# Mutating a minibinder against a DUF7907 protein

We start with a helical minibinder of 67 residues, which sets its first helix, its third helix and a loop against a DUF7907 domain-containing protein from Pleosporales.

The target: MYIFYSLAAVAALAAASPQGIPSSIPPVSKAPNFRITAAFAQDSPLSEVAGGWNLTSYHITPCYDYAVFTNHTGRTFYANGTDEQFANHTSNLLSDGGTPPWPWGTVVAAANATDDEGRRPVYINCGQGTPGFQVADWPGTVYYGTGTFYVCNATLLYGPAIALYWRKKVDQTPEGCANVELQAWCLDDDTEHELQRNSTCYGTTPYPPRLR

The starting binder: RDLVEANEEIFRELKAALEEGMPLEEALEEFGDRGFRELMPPENQTPEIREAYLQDFREDFEAFLRQ

Computed backbone of the complex, before any changes:
């Protein structure tokens, strides 16, 4: 399941921070609040544009947003649930929205509620969202069930976006789309939320190329 | 889907109320408050969130009219 992020990788990457050019930010830690970034295992036009971008919301109508990637600050996410919900893999992935902030839930479209192309978009809606979003204990990958996330260019109501979708493992990623891994990055943000749990996440934000 | 259809129904009814002469600010508050109570989970129905919701509702209705 977490083949790419074995315990050996965690141990190897916990070393001291080098000065100058950071190569990889190896350690994982735990934090109550995190950003989610797009990571791509394969090169593609989408990975060239959206690699390292942040998950955020794209507003459509009250309480109904698409989950999309942006090169700006993304939403603040957190894990939400009772101990039983975490143990049973029915906990939720929430994020702060609005001013003042309130919780929005991450939703995977049901199998009978696909979009016009037969895809299952990921939404960020008012409420608790779809139970079963989790952050892996190592290395901080966000997952839902046993399926796969992917991104596509989408034409949404207010213009184009790189939108997030989910599929069963047995289904195929559509042509022109790209599989994506959702990586949690720890925030130095101690805002408290109801039934919040600390999640595994990467300890620092990667340096942008222009800042070296 | 259900949220999209619910909002569109509220916006159509709001538009009809305005066409029948209901004052704009009264209509926005009445129909926006209905949407807030119907669509916002009860635990989030606070005065501060209501105000933010009504601002978003107004902007979304204006976009609906331009479609």
């Amino acid at each position: 399941m977490y083949i790419f992020y074995s315990l050996a990788a965690v141990a190897a990457l916990a070393a001291a921070s080098p000065q100058g050019i950071p190569s990889s930010i190896p350690p994982v830690s735990k934090a109550p609040n995190f950003r989610i970034t797009a990571a791509f295992a394969q090169d593609s036009p989408l990975s060239e544009v959206a690699g390292g971008w942040n998950l955020t919301s794209y507003h459509i109508t009250p309480c109904y947003d698409y989950a999309v990637f942006t090169n700006h600050t993304g939403r603040t996410f957190y894990a939400n649930g009772t101990d039983e919900q975490f143990a049973n893999h029915t906990s939720n992935l929430l994020s702060d929205g609005g001013t003042p902030p309130w919780p929005w839930g991450t939703v995977v479209a049901a199998a009978n509620a696909t979009d016009d192309e037969g895809r299952r978009p990921v939404y960020i809606n008012c409420g608790q969202g779809t139970p079963g979003f989790q952050v892996a204990d190592w290395p901080g990958t966000v997952y839902y069930g046993t399926g796969t996330f992917y991104v596509c260019n989408a034409t949404l109501l207010y213009g184009p976006a790189i939108a997030l979708y989910w599929r069963k493992k047995v289904d195929q990623t559509p042509e022109g789309c790209a599989n994506v891994e959702l990586q949690a990055w720890c925030l130095d943000d101690d805002t408290e939320h109801e039934l919040q749990r600390n999640s595994t996440c990467y300890g620092t934000t990667p340096y942008p190329p222009r800042l070296r | 889907r259900d949220l999209v259809e619910a909002n569109e129904e509220i916006f159509r009814e709001l538009k009809a109320a305005l066409e029948e002469g209901m004052p704009l600010e009264e209509a926005l508050e009445e129909f926006g408050d209905r949407g807030f109570r119907e669509l916002m989970p009860p635990e989030n129905q606070t005065p501060e969130i209501r105000e933010a919701y009504l601002q978003d509702f107004r902007e979304d209705f204006e976009a609906f009219l331009r479609q």

Every structure and binding outcome here is computed, and none has been checked by experiment.

From helix 1, L3 and V4 lie against target Y64, while N7 and F11 meet target P62. In the loop, M40 and P41 rest on target C126. From helix 3, I49 and A52 cover target W102, Y53 touches target P62, and D60 hydrogen-bonds to target H59. We compare each mutant with the best design so far, which we call the template.

## F to H at position 11, N to Y at position 44

From what the model says, this pair likely diminishes binding. In the template, F11 sits on target P62 and N44 on target P103. The mutant has a more polar ring in helix 1 and a bulkier loop, but it cannot be placed reliably, so we cannot separate their effects.

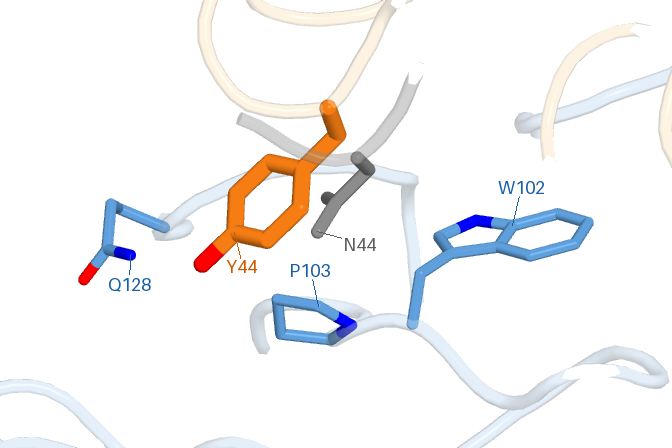
N to Y at position 44, with the old side chain gray, the new one orange, and target W102, P103 and Q128 blue. Here and below, any dashes link polar atoms that lie close in one sampled model; only those that persist from model to model count as bonds in the text.

## F to L at position 11, D to L at position 60

Binding-wise, this double leucine mutant is predicted to be impaired. Both original residues touch target P62, and leucine cannot reproduce the hydrogen bond from D60 to target H59. That loss may contribute, though the mutant's pose is uncertain.

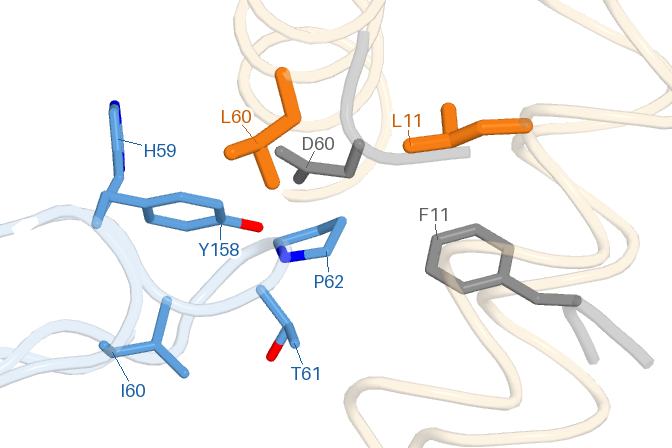
Leucines introduced at positions 11 and 60, near target H59, P62 and Y158.

## L to F at position 3, F to D at position 11, F to L at position 57

With these mutations, the binder's predicted grip is greatly loosened. L3 ordinarily lies against target Y64 and N125, F11 meets target P62, and F57 grazes that proline. Aspartate plausibly suits this nonpolar spot poorly, but we have no dependable pose to check.

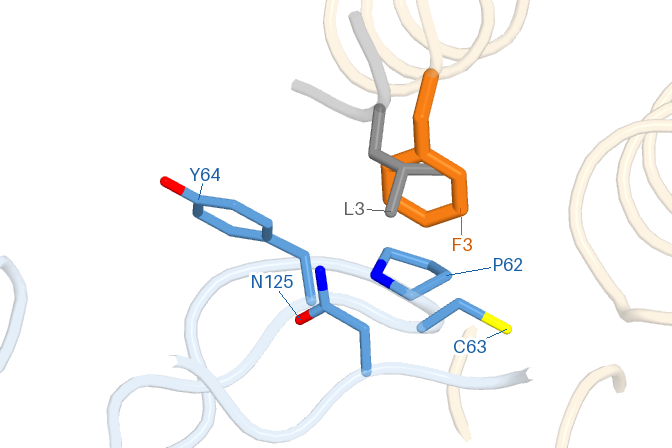
L to F at position 3, overlaid on the template's pose, near target Y64 and N125.

## E to K at position 43

According to the model, this charge reversal likely enhances binding. E43, in the loop, only brushes target Q128, and the lysine finds no lasting partner, so direct contacts do not explain the gain.

The binder does shift. V4 moves from target Y64 to T61, Y53 reaches target C63, and Q55 hydrogen-bonds to the backbone of target T99. Meanwhile, L3 leaves target N125 and N7 leaves target T61. This mutant becomes our template.

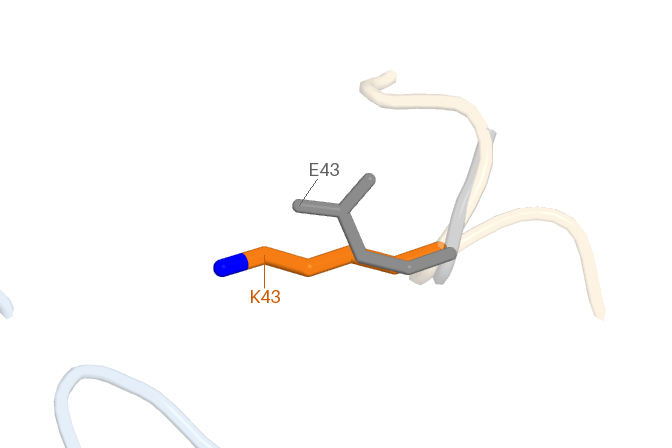
E to K at position 43, with the old binder overlaid on the new pose and no target residue near enough to draw.

## M to R at position 40, A to G at position 52, D to P at position 56

For binding, this mutant is computed to be severely impaired, with no trustworthy pose. In the template, M40 touches target C63 and A52 touches target W102. D56 lies against target P62 and W104 and hydrogen-bonds to the backbone of target C63. Glycine and proline both tend to destabilize helices, so helix 3 itself may suffer.

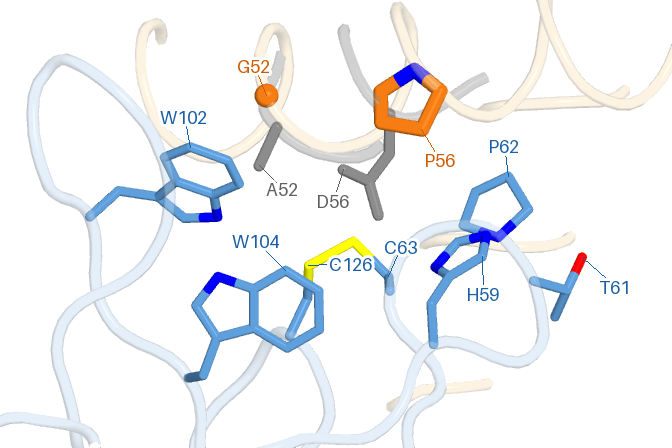
D to P at position 56 and A to G at position 52, near target P62, C63, W102 and W104.

## D to A at position 60

We alter just this residue, and the modelled grip is much loosened. D60 both rests against target H59 and hydrogen-bonds to it, while also touching target P62. With alanine, the binder has no clear placement. Because the mutation comes alone, we can infer that this carboxylate helps anchor helix 3.

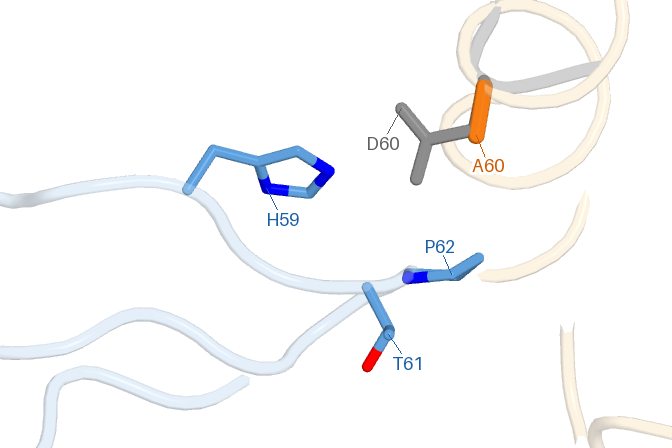
D to A at position 60, overlaid on the template's pose, with target H59, T61 and P62.

## N to H at position 44, D to F at position 56, D to E at position 60

The model says this combination likely diminishes binding sharply, and it leaves the pose unresolved. N44 only skims target C126 and G127, whereas both aspartates make hydrogen bonds. A phenylalanine side chain cannot keep the bond to target C63, and glutamate may overshoot target H59.

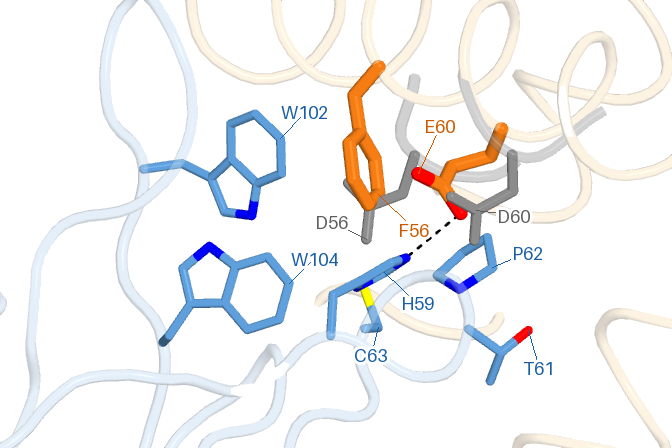
D to F at position 56 and D to E at position 60, near target H59, P62, C63 and W104.

## E to V at position 51, F to N at position 57, D to E at position 60

Predicted binding is heavily impaired in this mutant. The template sets E51 against target W102, F57 against target P62, and D60 against target H59. The new contacts are unclear. Both mutants carrying E60 fare badly, hinting that charge alone is insufficient there, but neither isolates it.

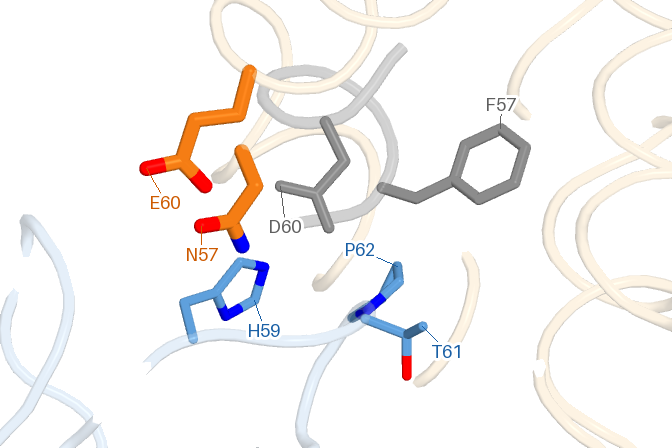
D to E at position 60 and F to N at position 57, overlaid on the template's pose, with target H59, T61 and P62.

## I to M at position 49, Y to I at position 53

These mutations leave the expected grip far looser. I49 normally fits against target C126 and G127, and Y53 against target P62 and C63. Both replacements are hydrophobic, yet no convincing pose emerges, which suggests that shape matters at one or both sites.

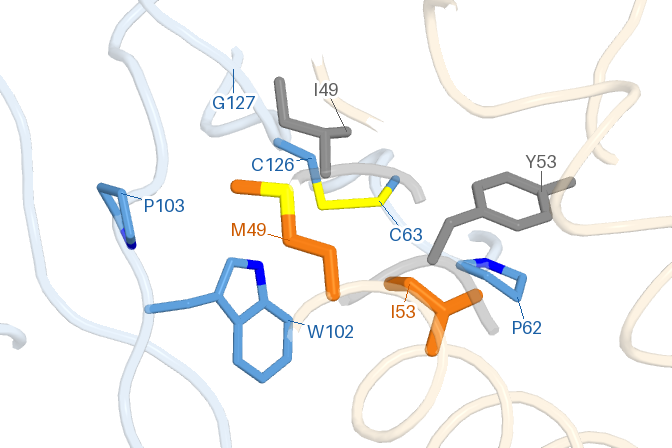
I to M at position 49 and Y to I at position 53, near target P62, C63, C126 and G127.

## E to V at position 48

From what the model says, valine here likely has no real effect on binding. E48, in helix 3, hardly reaches target W102, while valine settles against its ring. That contact apparently adds too little, and we keep the template.

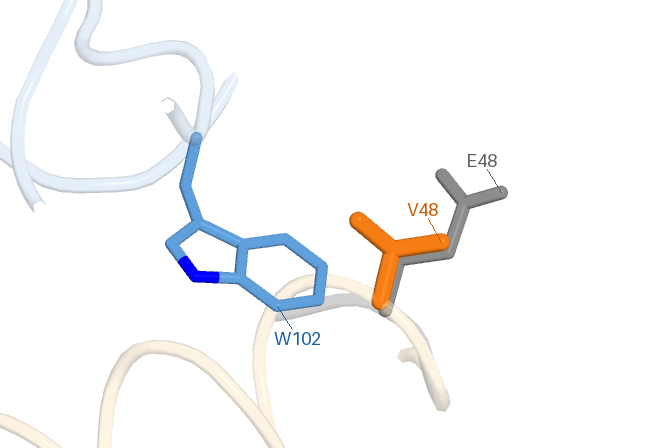
E to V at position 48, beside target W102.

## F to Y at position 57

Binding-wise, the tyrosine mutant is predicted to be greatly impaired. The ring still meets target P62, but the binder moves. V4 returns from target T61 to Y64, and N7 hydrogen-bonds to target T61 and the P62 backbone. M40 loses target C63, and Q55 loses its bond to target T99. Perhaps the template's pose cannot accommodate the extra hydroxyl.

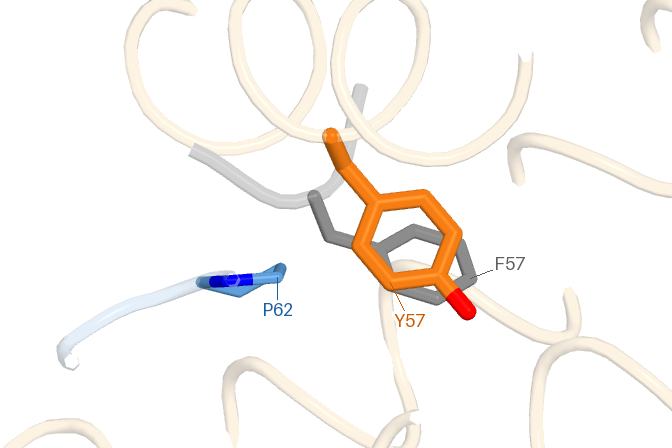
F to Y at position 57, beside target P62.

## E to L at position 48

The binder takes a leucine here, and its predicted grip is tightened. Where glutamate grazes target W102, leucine lies against both W102 and its neighbour P103. Valine reaches only the tryptophan, so the benefit seems to need a nonpolar side chain long enough to span both rings. L48 joins K43 in the template.

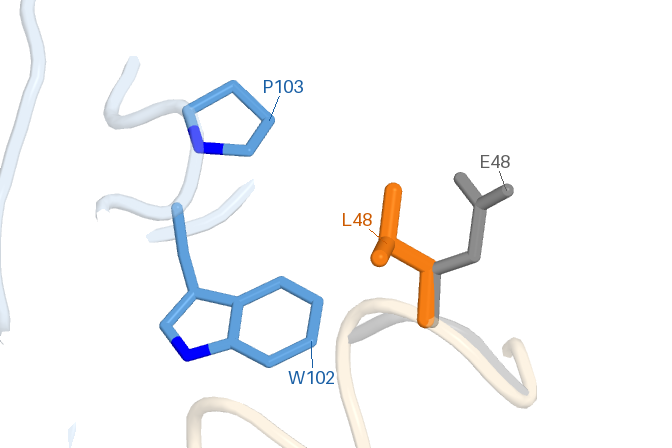
E to L at position 48, beside target W102 and P103.

## N to T at position 7, D to E at position 56, E to R at position 59

By the model's account, this trio likely enhances binding by a large margin. T7 keeps the asparagine's contact with target P62 and adds target T61. The longer E56 trades target H59 for W102, retaining target P62, W104 and the bond to the C63 backbone. Like the aspartate, it sits near the negative charge of target D65. R59 brushes target H59, where E59 has no regular contact.

Elsewhere, E51 leaves target W102, but the loop engages: K43 hydrogen-bonds to the backbone of target G129, and N44 to that of target Q128 while resting on target G127. We cannot credit any one mutation, and all three carry forward.

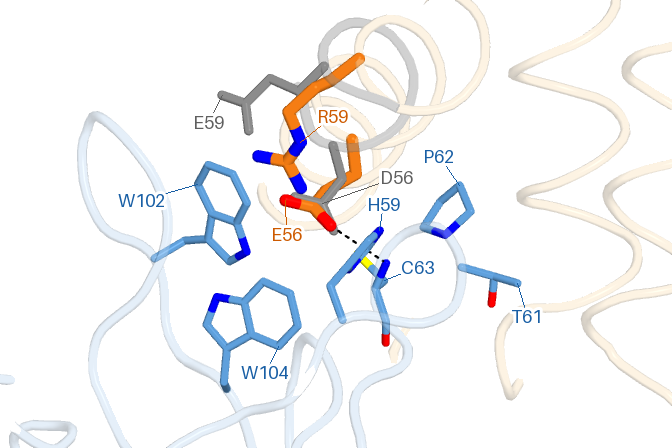
D to E at position 56 and E to R at position 59, near target H59, C63, W102 and W104.

## T to Q at position 7, N to F at position 44, Y to F at position 53

In computed binding, this mutant is strongly impaired, and its placement is doubtful. N44 hydrogen-bonds to the backbone of target C126 and Q128, which a phenyl ring cannot do. However, lengthening T7 beside target T61 and P62, or removing the Y53 hydroxyl near target P62 and C63, could also contribute.

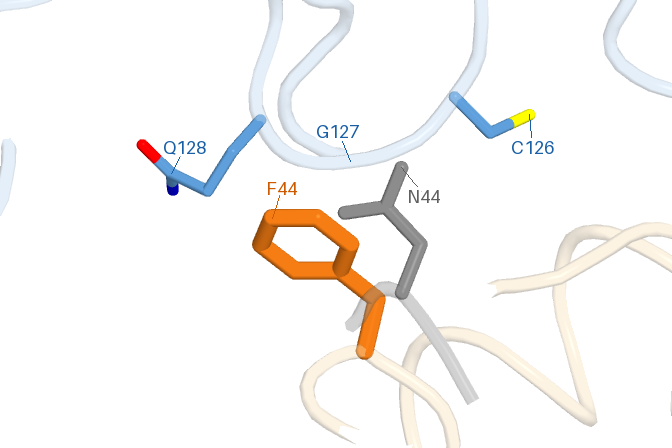
N to F at position 44, overlaid on the template's pose, with target C126, G127 and Q128.

## L to I at position 3, N to D at position 44

With this pair, the modelled grip tightens. I3 stays on target Y64. D44 keeps target G127 and the bond to the Q128 backbone, but gives up the bond to target C126, which M40 now touches. These modest differences do not clearly explain the gain. We keep both mutations.

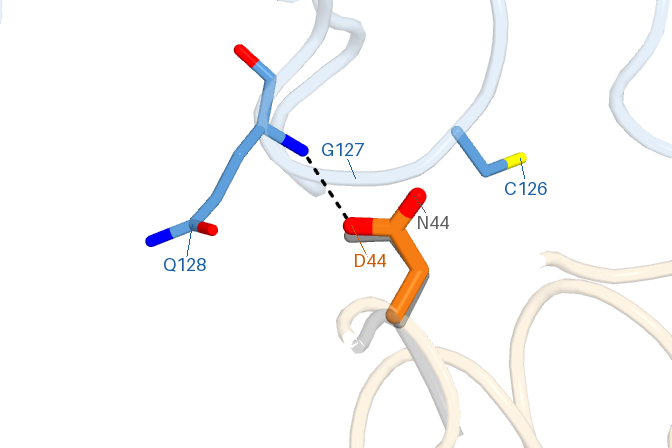
N to D at position 44, with target C126, G127 and Q128.

## The resulting design

That last mutant is our best overall, with far better predicted binding than the start and a confidently modelled interface. It carries I3, T7, K43, D44, L48, E56 and R59, with the arginine now hydrogen-bonding to target H59.

Its sequence: RDIVEATEEIFRELKAALEEGMPLEEALEEFGDRGFRELMPPKDQTPLIREAYLQEFRRDFEAFLRQ

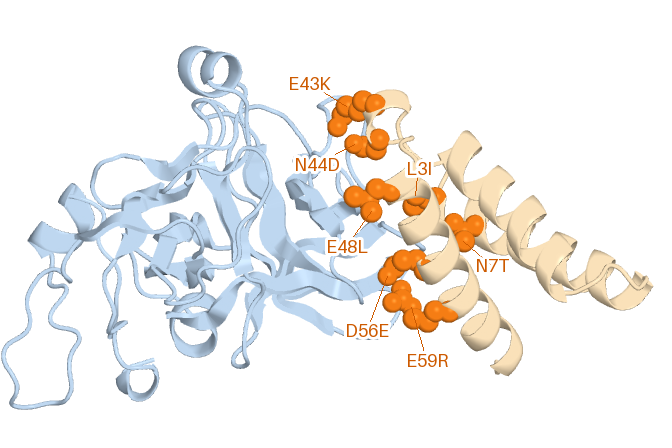
The final complex, with the target pale blue, the binder pale orange and the mutated side chains as orange spheres.

## What this target wants

The predictions favor a binder that surrounds target P62 with T7, Y53, E56, F57 and D60, and covers target W102 and P103 with nonpolar L48, I49 and A52. Single mutations give us the firmest preferences: aspartate at 60 for target H59, phenylalanine over tyrosine at 57, leucine over valine or glutamate at 48, and lysine over glutamate at 43.

More tentatively, they favor an aliphatic residue at 3 for target Y64, glutamate at 56 for the target C63 backbone, and a small hydrogen-bonding residue at 44 for the target Q128 backbone. Combined mutations also caution against rings at 44, helix breakers at 52 and 56, and replacing F11 or Y53.